# Fitting an antibody to basic phospholipase A2 10

This site on basic phospholipase A2 10 poses a mixed chemical problem. Exposed aliphatic and aromatic side chains lie among lysines, an arginine and an aspartate, so a binder must cover greasy surface while compensating any charges it takes out of water.

Target sequence: SLLQFNKMIKFETRKSGVPFYAAYGCYCGWGGRRPKDPTDRCCFVHDCCYGKLTKCNTKWDIYSYSLKSGYITCGKGTWCKEQICECDRVAAECLRRSLNTYKNEYMFYPDSRCRGPPEYTC

Starting antibody Fv: VH: QVQLVQSGAEVKKPGASVKVSCKASGYTFTDHHINWMRQAPGQGLEWMGWILPQDGMTTYADKFQGRVTFTLDTSISTAYMELSRLRSDDTAVYYCARGVGGFGPIAAYWGQGTLVTVSS VL: DVVMTQSPLSLPVTLGQPASISCRSSQSLLLKNFGNQLHWYLQKPGQSPQLLIYLVSVRASGVPDRFSGSGSGTDFTLKISRVEAEDVGVYYCMQSVTGLGTFGQGTKLEIK

Structure prediction before any mutation:
Amino acid sequence: SLLQFNKMIKFETRKSGVPFYAAYGCYCGWGGRRPKDPTDRCCFVHDCCYGKLTKCNTKWDIYSYSLKSGYITCGKGTWCKEQICECDRVAAECLRRSLNTYKNEYMFYPDSRCRGPPEYTC
Amino acid sequence: QVQLVQSGAEVKKPGASVKVSCKASGYTFTDHHINWMRQAPGQGLEWMGWILPQDGMTTYADKFQGRVTFTLDTSISTAYMELSRLRSDDTAVYYCARGVGGFGPIAAYWGQGTLVTVSS
Amino acid sequence: DVVMTQSPLSLPVTLGQPASISCRSSQSLLLKNFGNQLHWYLQKPGQSPQLLIYLVSVRASGVPDRFSGSGSGTDFTLKISRVEAEDVGVYYCMQSVTGLGTFGQGTKLEIK
Repeated sequence: SLLQFNKMIKFETRKSGVPFYAAYGCYCGWGGRRPKDPTDRCCFVHDCCYGKLTKCNTKWDIYSYSLKSGYITCGKGTWCKEQICECDRVAAECLRRSLNTYKNEYMFYPDSRCRGPPEYTC
Repeated sequence: QVQLVQSGAEVKKPGASVKVSCKASGYTFTDHHINWMRQAPGQGLEWMGWILPQDGMTTYADKFQGRVTFTLDTSISTAYMELSRLRSDDTAVYYCARGVGGFGPIAAYWGQGTLVTVSS
Repeated sequence: DVVMTQSPLSLPVTLGQPASISCRSSQSLLLKNFGNQLHWYLQKPGQSPQLLIYLVSVRASGVPDRFSGSGSGTDFTLKISRVEAEDVGVYYCMQSVTGLGTFGQGTKLEIK
């Protein structure tokens, strides 16, 4: 669920999903054209991951997971639960690896700078 | 148990400054935002901004930009709000609150409030 | 700036009857993978505010299930299925979509 994803982001990055990632760049927000930087690319890939799960409730389905020192583990469940958890885990870890280029100026990035058709496909 | 304990009531003259403290306990202080709000007598709630104790990053509502400063003393798990150039319409109860995990601006755990009275 | 408008501002209710409070925003509160940033608070007489519901429908810890929230985008509703004496106070909606909070004007719920 959204709540679990936010916990993973906080666990990996020490930044809360809101406000630090919810409107960051182009793809952490609404999408459009191309990702701005490595952090924005994590969001693009996460969007693609959820896009493959058209029969799943990616926002609210509650999956099994654990947080351990330094890593996230997805637990067993339905196919949707396991896939959603995997999307979220990979994104949270990707955001951690991209912290060295995180820009505060992108945190509330204007939609107007992201207008136009996507230049990348999943 | 999460607890936020604020400093006591203050009476100030116009033009002065006030500094309200907010001591946190029951959680890892650097893990969560501290939000600041105020409420004038008989009025609604007004959000002032937040500080993230991990790195000291602050955000201030436009109305308070230039007059308010949030600071920390992480060694005693305490956040501070200082409001300068006080005027009578700054009379209010000031609250600190900790965010919900992953959602910094959501005020989940509130201090008891600090009445600041600005009068000549 | 996001403007939050509550309706009604005063809500007299008979004990045991349902109550409903509306909140409208001047812009969508939806953040794609983070939900609608709409939260509800109750301030009981003489107390600090307390979080009731966040992200439209998630009840905060210890909040009875007679409280429920719904809505999306710009229109949101808090419902109390059966009002109890302890529910008296001022209810606020609050948005956090910009990372900056904005409260509605408040709705004073009273027992008539």

All structures and binding outcomes here are computed, and none comes from an experiment. Antibody residues carry HC or LC for heavy or light chain, and unprefixed residues belong to the target. Numbering is sequential along each chain.

Initially, CDR-H2 covers P19 and F20, CDR-H3 lies against V18, and HC D31 pairs with R14. In CDR-L1, LC K32 pairs with D47, while LC F34 nestles among I9, V18 and A22. Each candidate is compared with the parent, the best design so far.

## Candidate 1

HC H33F + HC G102D + LC N33K + LC T98N is predicted to improve binding. LC N33 only hydrogen-bonds to D47, whereas the longer, charged lysine forms a salt bridge there, hydrogen-bonds to H46 and lies along C28 and C43.

HC D102 trades backbone hydrogen bonds with G17 and V18 for contact with K7 and K10, suitable neighbours for an acid. HC F33 shifts from F20 to P19, and LC N98 settles against F108. No substitution can be credited alone, and all four enter the new parent.

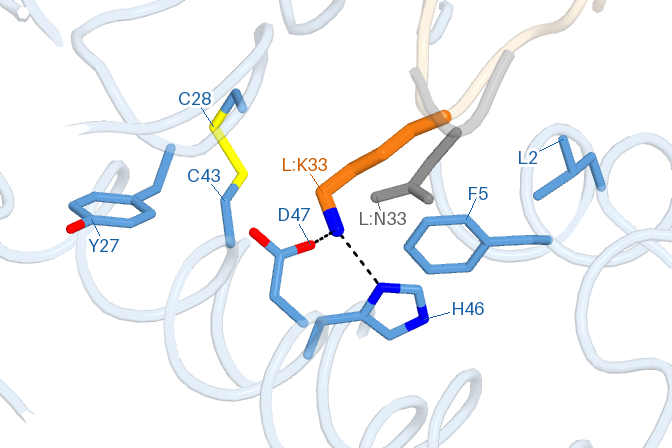
LC N33K is shown with the old side chain gray, the new one orange, and target residues including C28, C43, H46 and D47 blue. The close-ups each come from a single predicted structure, whose polar contacts are dashed; a bond that most other predictions lack is treated as absent in the text.

## Candidate 2

HC D31E + HC G101D + HC D102G + HC I106T is predicted to diminish binding. HC E31 preserves the R14 pairing and HC D101 bridges to K10, but HC G102 gives up K7 and K10 for a backbone bond with V18. The new bridge apparently cannot offset the losses, which include HC W50 leaving P19. The parent stays.

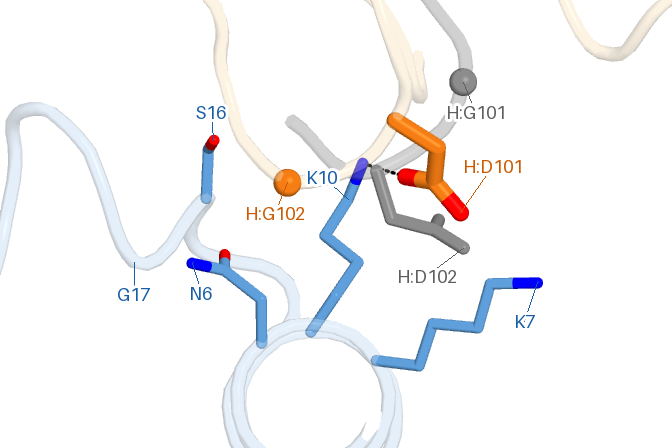
HC D102G and HC G101D appear with N6, K7 and K10.

## Candidate 3

HC D31E + HC D102G + LC V58I + LC L100R is far inferior by the score. HC G102 again exchanges its lysine contacts for backbone bonds, while LC I58 gains packing against L3. LC R100 makes no lasting target contact, and the interface does not explain the size of the drop.

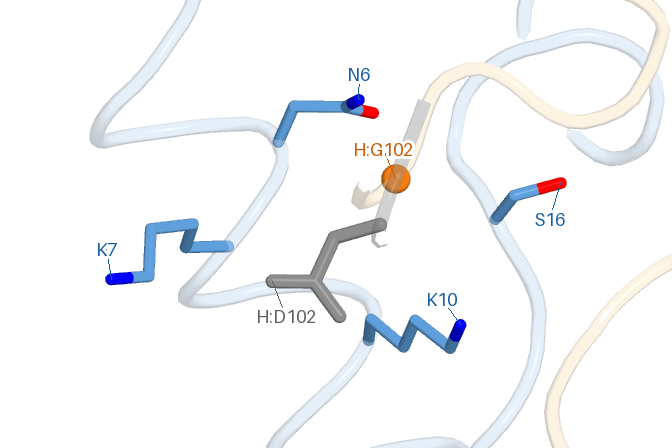
HC D102G is drawn beside N6, K7 and K10.

## Candidate 4

HC D31K + HC F33M + LC L31K + LC K32E is predicted to impair binding severely. No reliable pose emerges. In the parent, HC D31 pairs with R14 and LC K32 with D47, so reversing both charges plausibly turns attraction into repulsion.

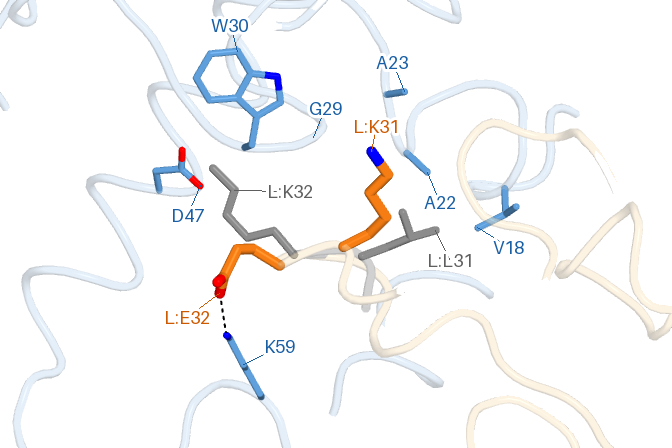
LC K32E and LC L31K appear with A22, W30 and D47.

## Candidate 5

HC D31E + HC D102G + LC V56A + LC L100R is predicted to diminish binding sharply. HC G102 loses K7 and K10, and LC K32 loses its bond to the Y27 backbone. Neither substituted LC residue steadily touches the target. LC L100R also features in candidate 3, suggesting an indirect cost, though it is not tested alone.

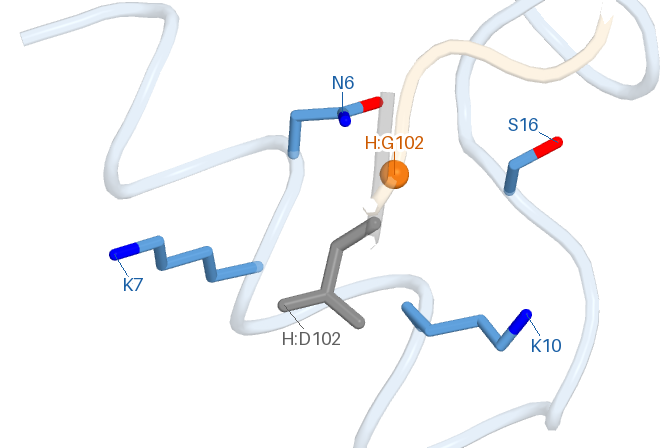
HC D102G is shown near K7, K10 and S16.

## Candidate 6

HC M57L + HC D102G + LC L30E + LC K32S is inferior by the score. LC E30 swaps W30 packing for a salt bridge to K59, but the short, neutral LC S32 bonds only to backbone and forfeits D47. HC L57 lets go of M107, and HC G102 of both lysines. These losses seem to outweigh the new ion pair.

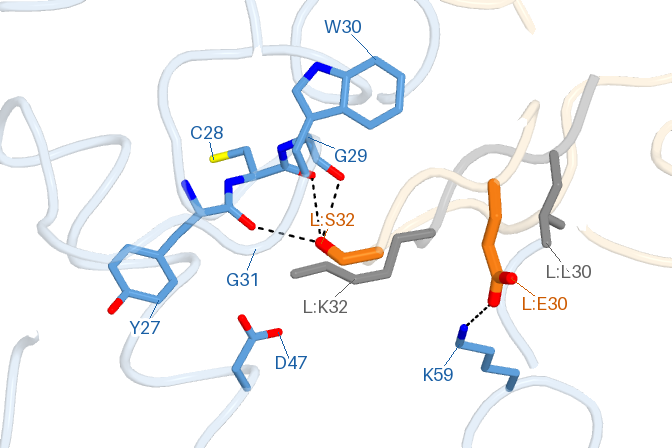
LC K32S and LC L30E appear with G29, W30, D47 and K59.

## Candidate 7

HC G101N + LC L30F + LC S96M + LC G99L is predicted to impair binding greatly. LC F30 retains W30 and LC L99 gains P19 and F108, while LC L31 leaves A22 and LC N98 leaves F108. Such modest exchanges hardly explain the result, though replacing two glycines may strain the loops.

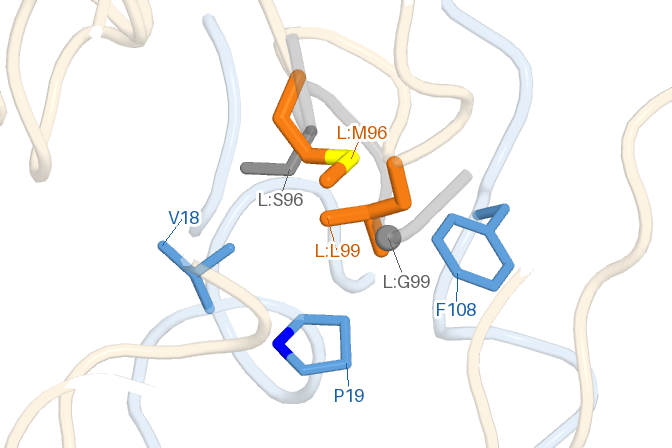
LC G99L and LC S96M are drawn with V18, P19 and F108.

## Candidate 8

HC F103Y + LC L31A + LC K32W + LC N98Q is predicted to diminish binding. LC W32 packs broadly, including against C28 and C43, but loses the D47 salt bridge, and LC K33 leaves those cysteines. LC A31 only grazes A22, and HC Y103 loses K7. Added bulk appears a poor substitute for charge pairing.

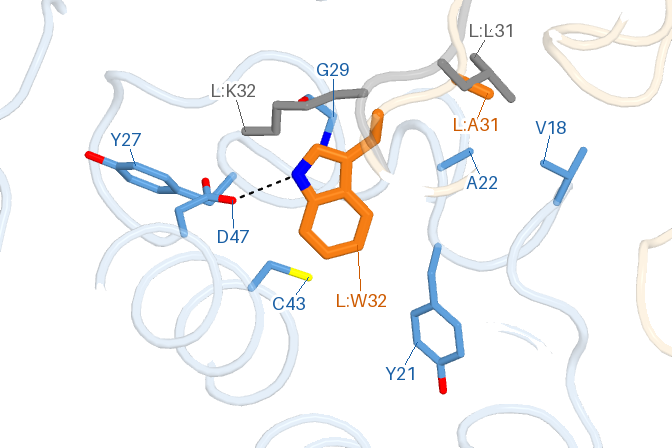
LC K32W and LC L31A appear with A22, G29, C43 and D47.

## Candidate 9

HC L52N + HC G99E + HC G101E + LC S57I is predicted to boost binding. Two previously idle positions join the interface: HC E99 forms a salt bridge with K10, and LC I57 lays a hydrophobic side chain against W60. HC F103 also reaches L2 and V18 while leaving K7.

HC N52 largely withdraws from F20 and HC E101 finds no steady partner, so the new bridge and packing are the likelier contributors. All four substitutions carry forward into the new parent.

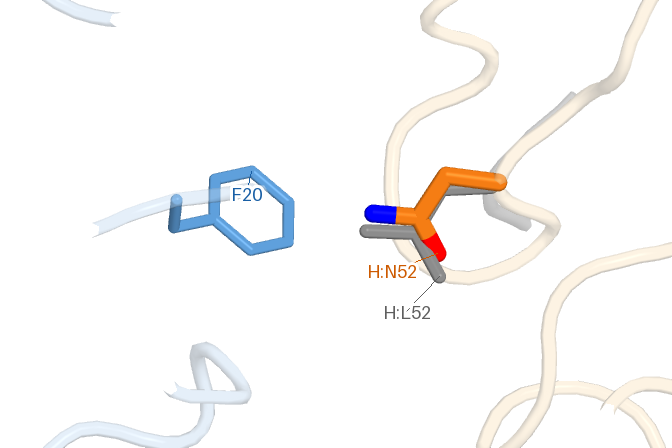
HC L52N is shown beside F20.

## Candidate 10

HC F33L + HC P105L + LC G35W + LC I57W is far inferior by the score. LC W35 gains packing against L2, L3 and W60, but LC W57 merely brushes W60 and HC L33 loses P19. The pose shifts and LC K32 parts from D47, suggesting that the added bulk displaces the antibody. The parent is retained.

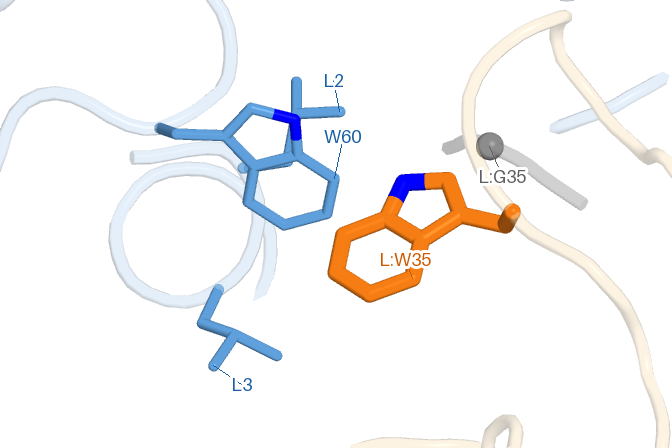
LC G35W appears with L2, L3 and W60.

## Candidate 11

HC D102L + HC F103A + HC G104E + LC F34I is predicted to impair binding severely. The complex cannot be placed with confidence. Likely causes are removal of the acid paired with K10 and of two rings, HC F103 against L2 and L3, and LC F34 against F5 and I9.

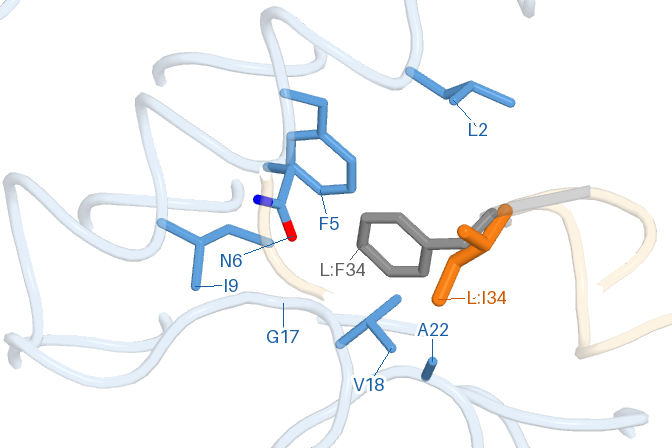
LC F34I is overlaid on the parent's pose near F5, I9, V18 and A22.

## Candidate 12

HC F33K + LC K32W + LC Y54W + LC N98F is predicted to diminish binding greatly. HC K33 abandons the nonpolar P19 and F20, LC W32 touches D47 without balancing its charge, and HC D31 loses K10 and R14. New aromatic packing, by LC W54 on L3 and LC F98 on W30 and F108, apparently cannot compensate.

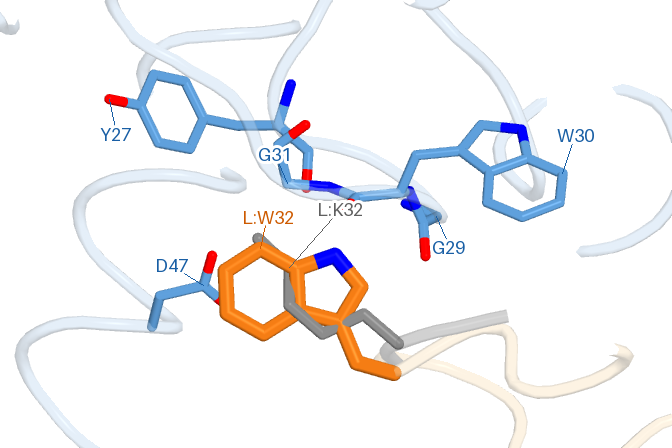
LC K32W is drawn with Y27, G29 and D47.

## Candidate 13

By the score, HC H32E + HC P105V + LC K32F + LC N98V is far inferior. HC E32 bridges to K10, but HC E99 loses that pairing, so one acid simply replaces another. LC F32 sets a neutral ring against D47 in place of a salt bridge, probably a costly exchange.

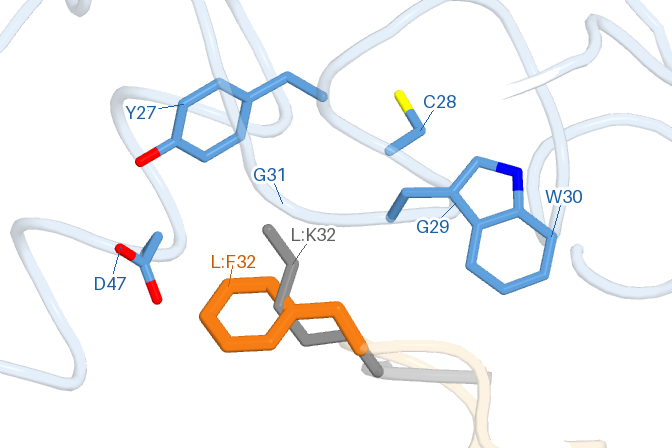
LC K32F appears with G29, W30, G31 and D47.

## Candidate 14

HC D102H + LC F34I + LC N98V + LC G99W is predicted to impair binding heavily. There is no trustworthy pose to interpret. As in candidate 11, the HC D102 charge and LC F34 ring disappear together, and tryptophan may also crowd CDR-L3.

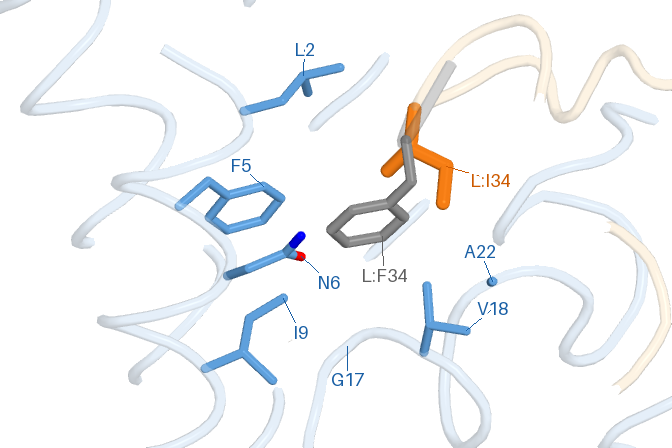
LC F34I is shown with F5, N6, I9 and V18.

## Candidate 15

HC D102I + HC P105V + LC F34L + LC I57L is far inferior by the score. Its placement is again uncertain. Leucine may fit the LC F34 pocket less well than a flat ring, but HC I102 also cannot pair with K10, so the effects remain entangled.

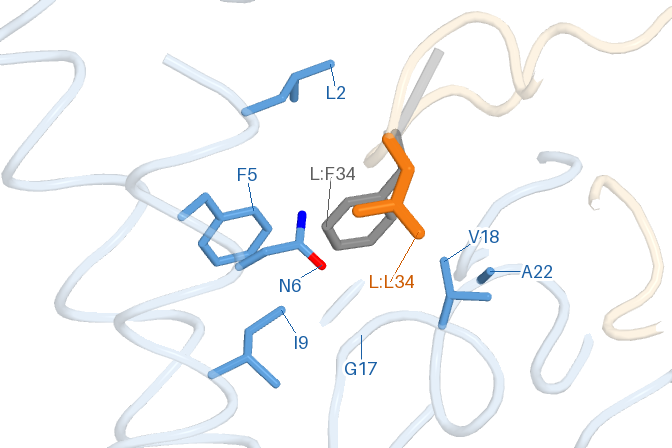
LC F34L appears with F5, I9, V18 and A22.

## Candidate 16

HC E99L + HC G104M + LC K33R + LC L55V is predicted to diminish binding sharply. LC R33 keeps H46 and D47 and adds bonds to the Y27 and C28 backbone. However, HC L99 loses the K10 bridge, and HC M104 meets V18 while HC F103 leaves L2 and V18. Disruption of CDR-H3 may mask any benefit from the arginine.

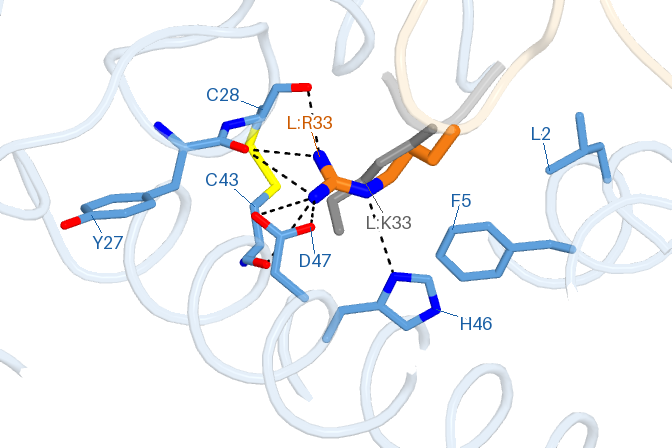
LC K33R is drawn with Y27, C28, H46 and D47.

## Candidate 17

HC F103L + LC L30I + LC G35R + LC G99H is predicted to impair binding severely. Without a dependable pose, the cause is uncertain. Leucine may cover L2, L3 and V18 less fully than HC F103, and the two glycine sites may lack room for large side chains.

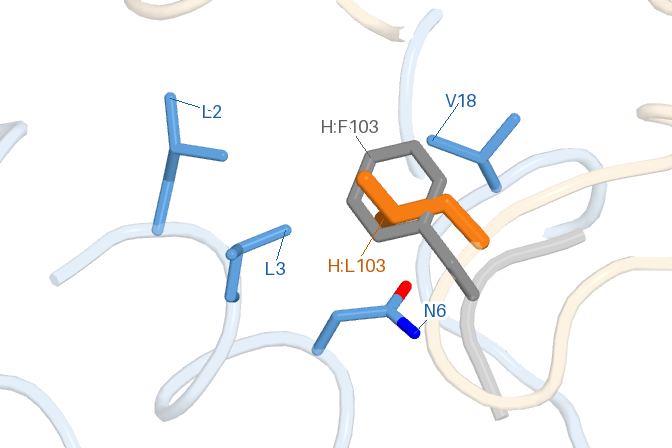
HC F103L is overlaid on the parent's pose beside L2, L3, N6 and V18.

## The resulting design

Candidate 9 is the best overall and far superior to the start by the score. It carries HC H33F + HC L52N + HC G99E + HC G101E + HC G102D + LC N33K + LC S57I + LC T98N, and its interface is modelled with confidence.

Final sequences: VH: QVQLVQSGAEVKKPGASVKVSCKASGYTFTDHFINWMRQAPGQGLEWMGWINPQDGMTTYADKFQGRVTFTLDTSISTAYMELSRLRSDDTAVYYCAREVEDFGPIAAYWGQGTLVTVSS VL: DVVMTQSPLSLPVTLGQPASISCRSSQSLLLKKFGNQLHWYLQKPGQSPQLLIYLVIVRASGVPDRFSGSGSGTDFTLKISRVEAEDVGVYYCMQSVNGLGTFGQGTKLEIK

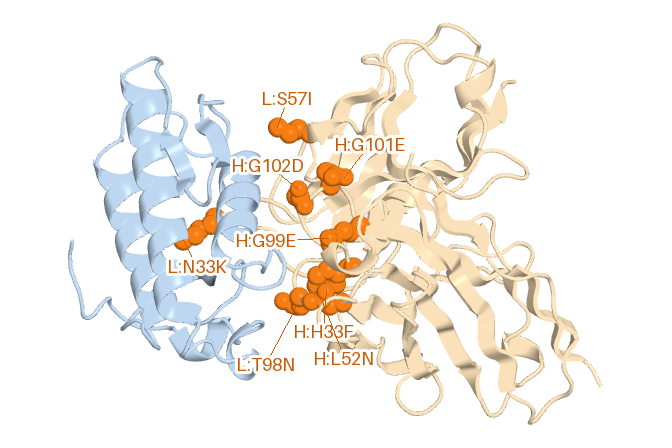
The final complex shows the target in pale blue and the antibody in pale orange, with side chains that differ from the start as orange spheres.

## What this target wants

Because substitutions come in groups, preferences at single positions are inferences. The predictions favor locally matched charges: lysines at LC 32 and LC 33 for D47, acids at HC 99 and HC 102 for K10, and an acid at HC 31 for R14.

They also favor fitted hydrophobic groups: LC F34 among F5, I9 and V18, HC F103 over L2 and L3, HC F33 on P19 and F20, HC M57 on F20 and M107, and LC I57 against W60.

They disfavor removing or reversing the paired charges, replacing those phenylalanines with nonaromatic residues, and putting bulk at HC G104, LC G35 or LC G99. Extra packing is not expected to help when it costs an established salt bridge.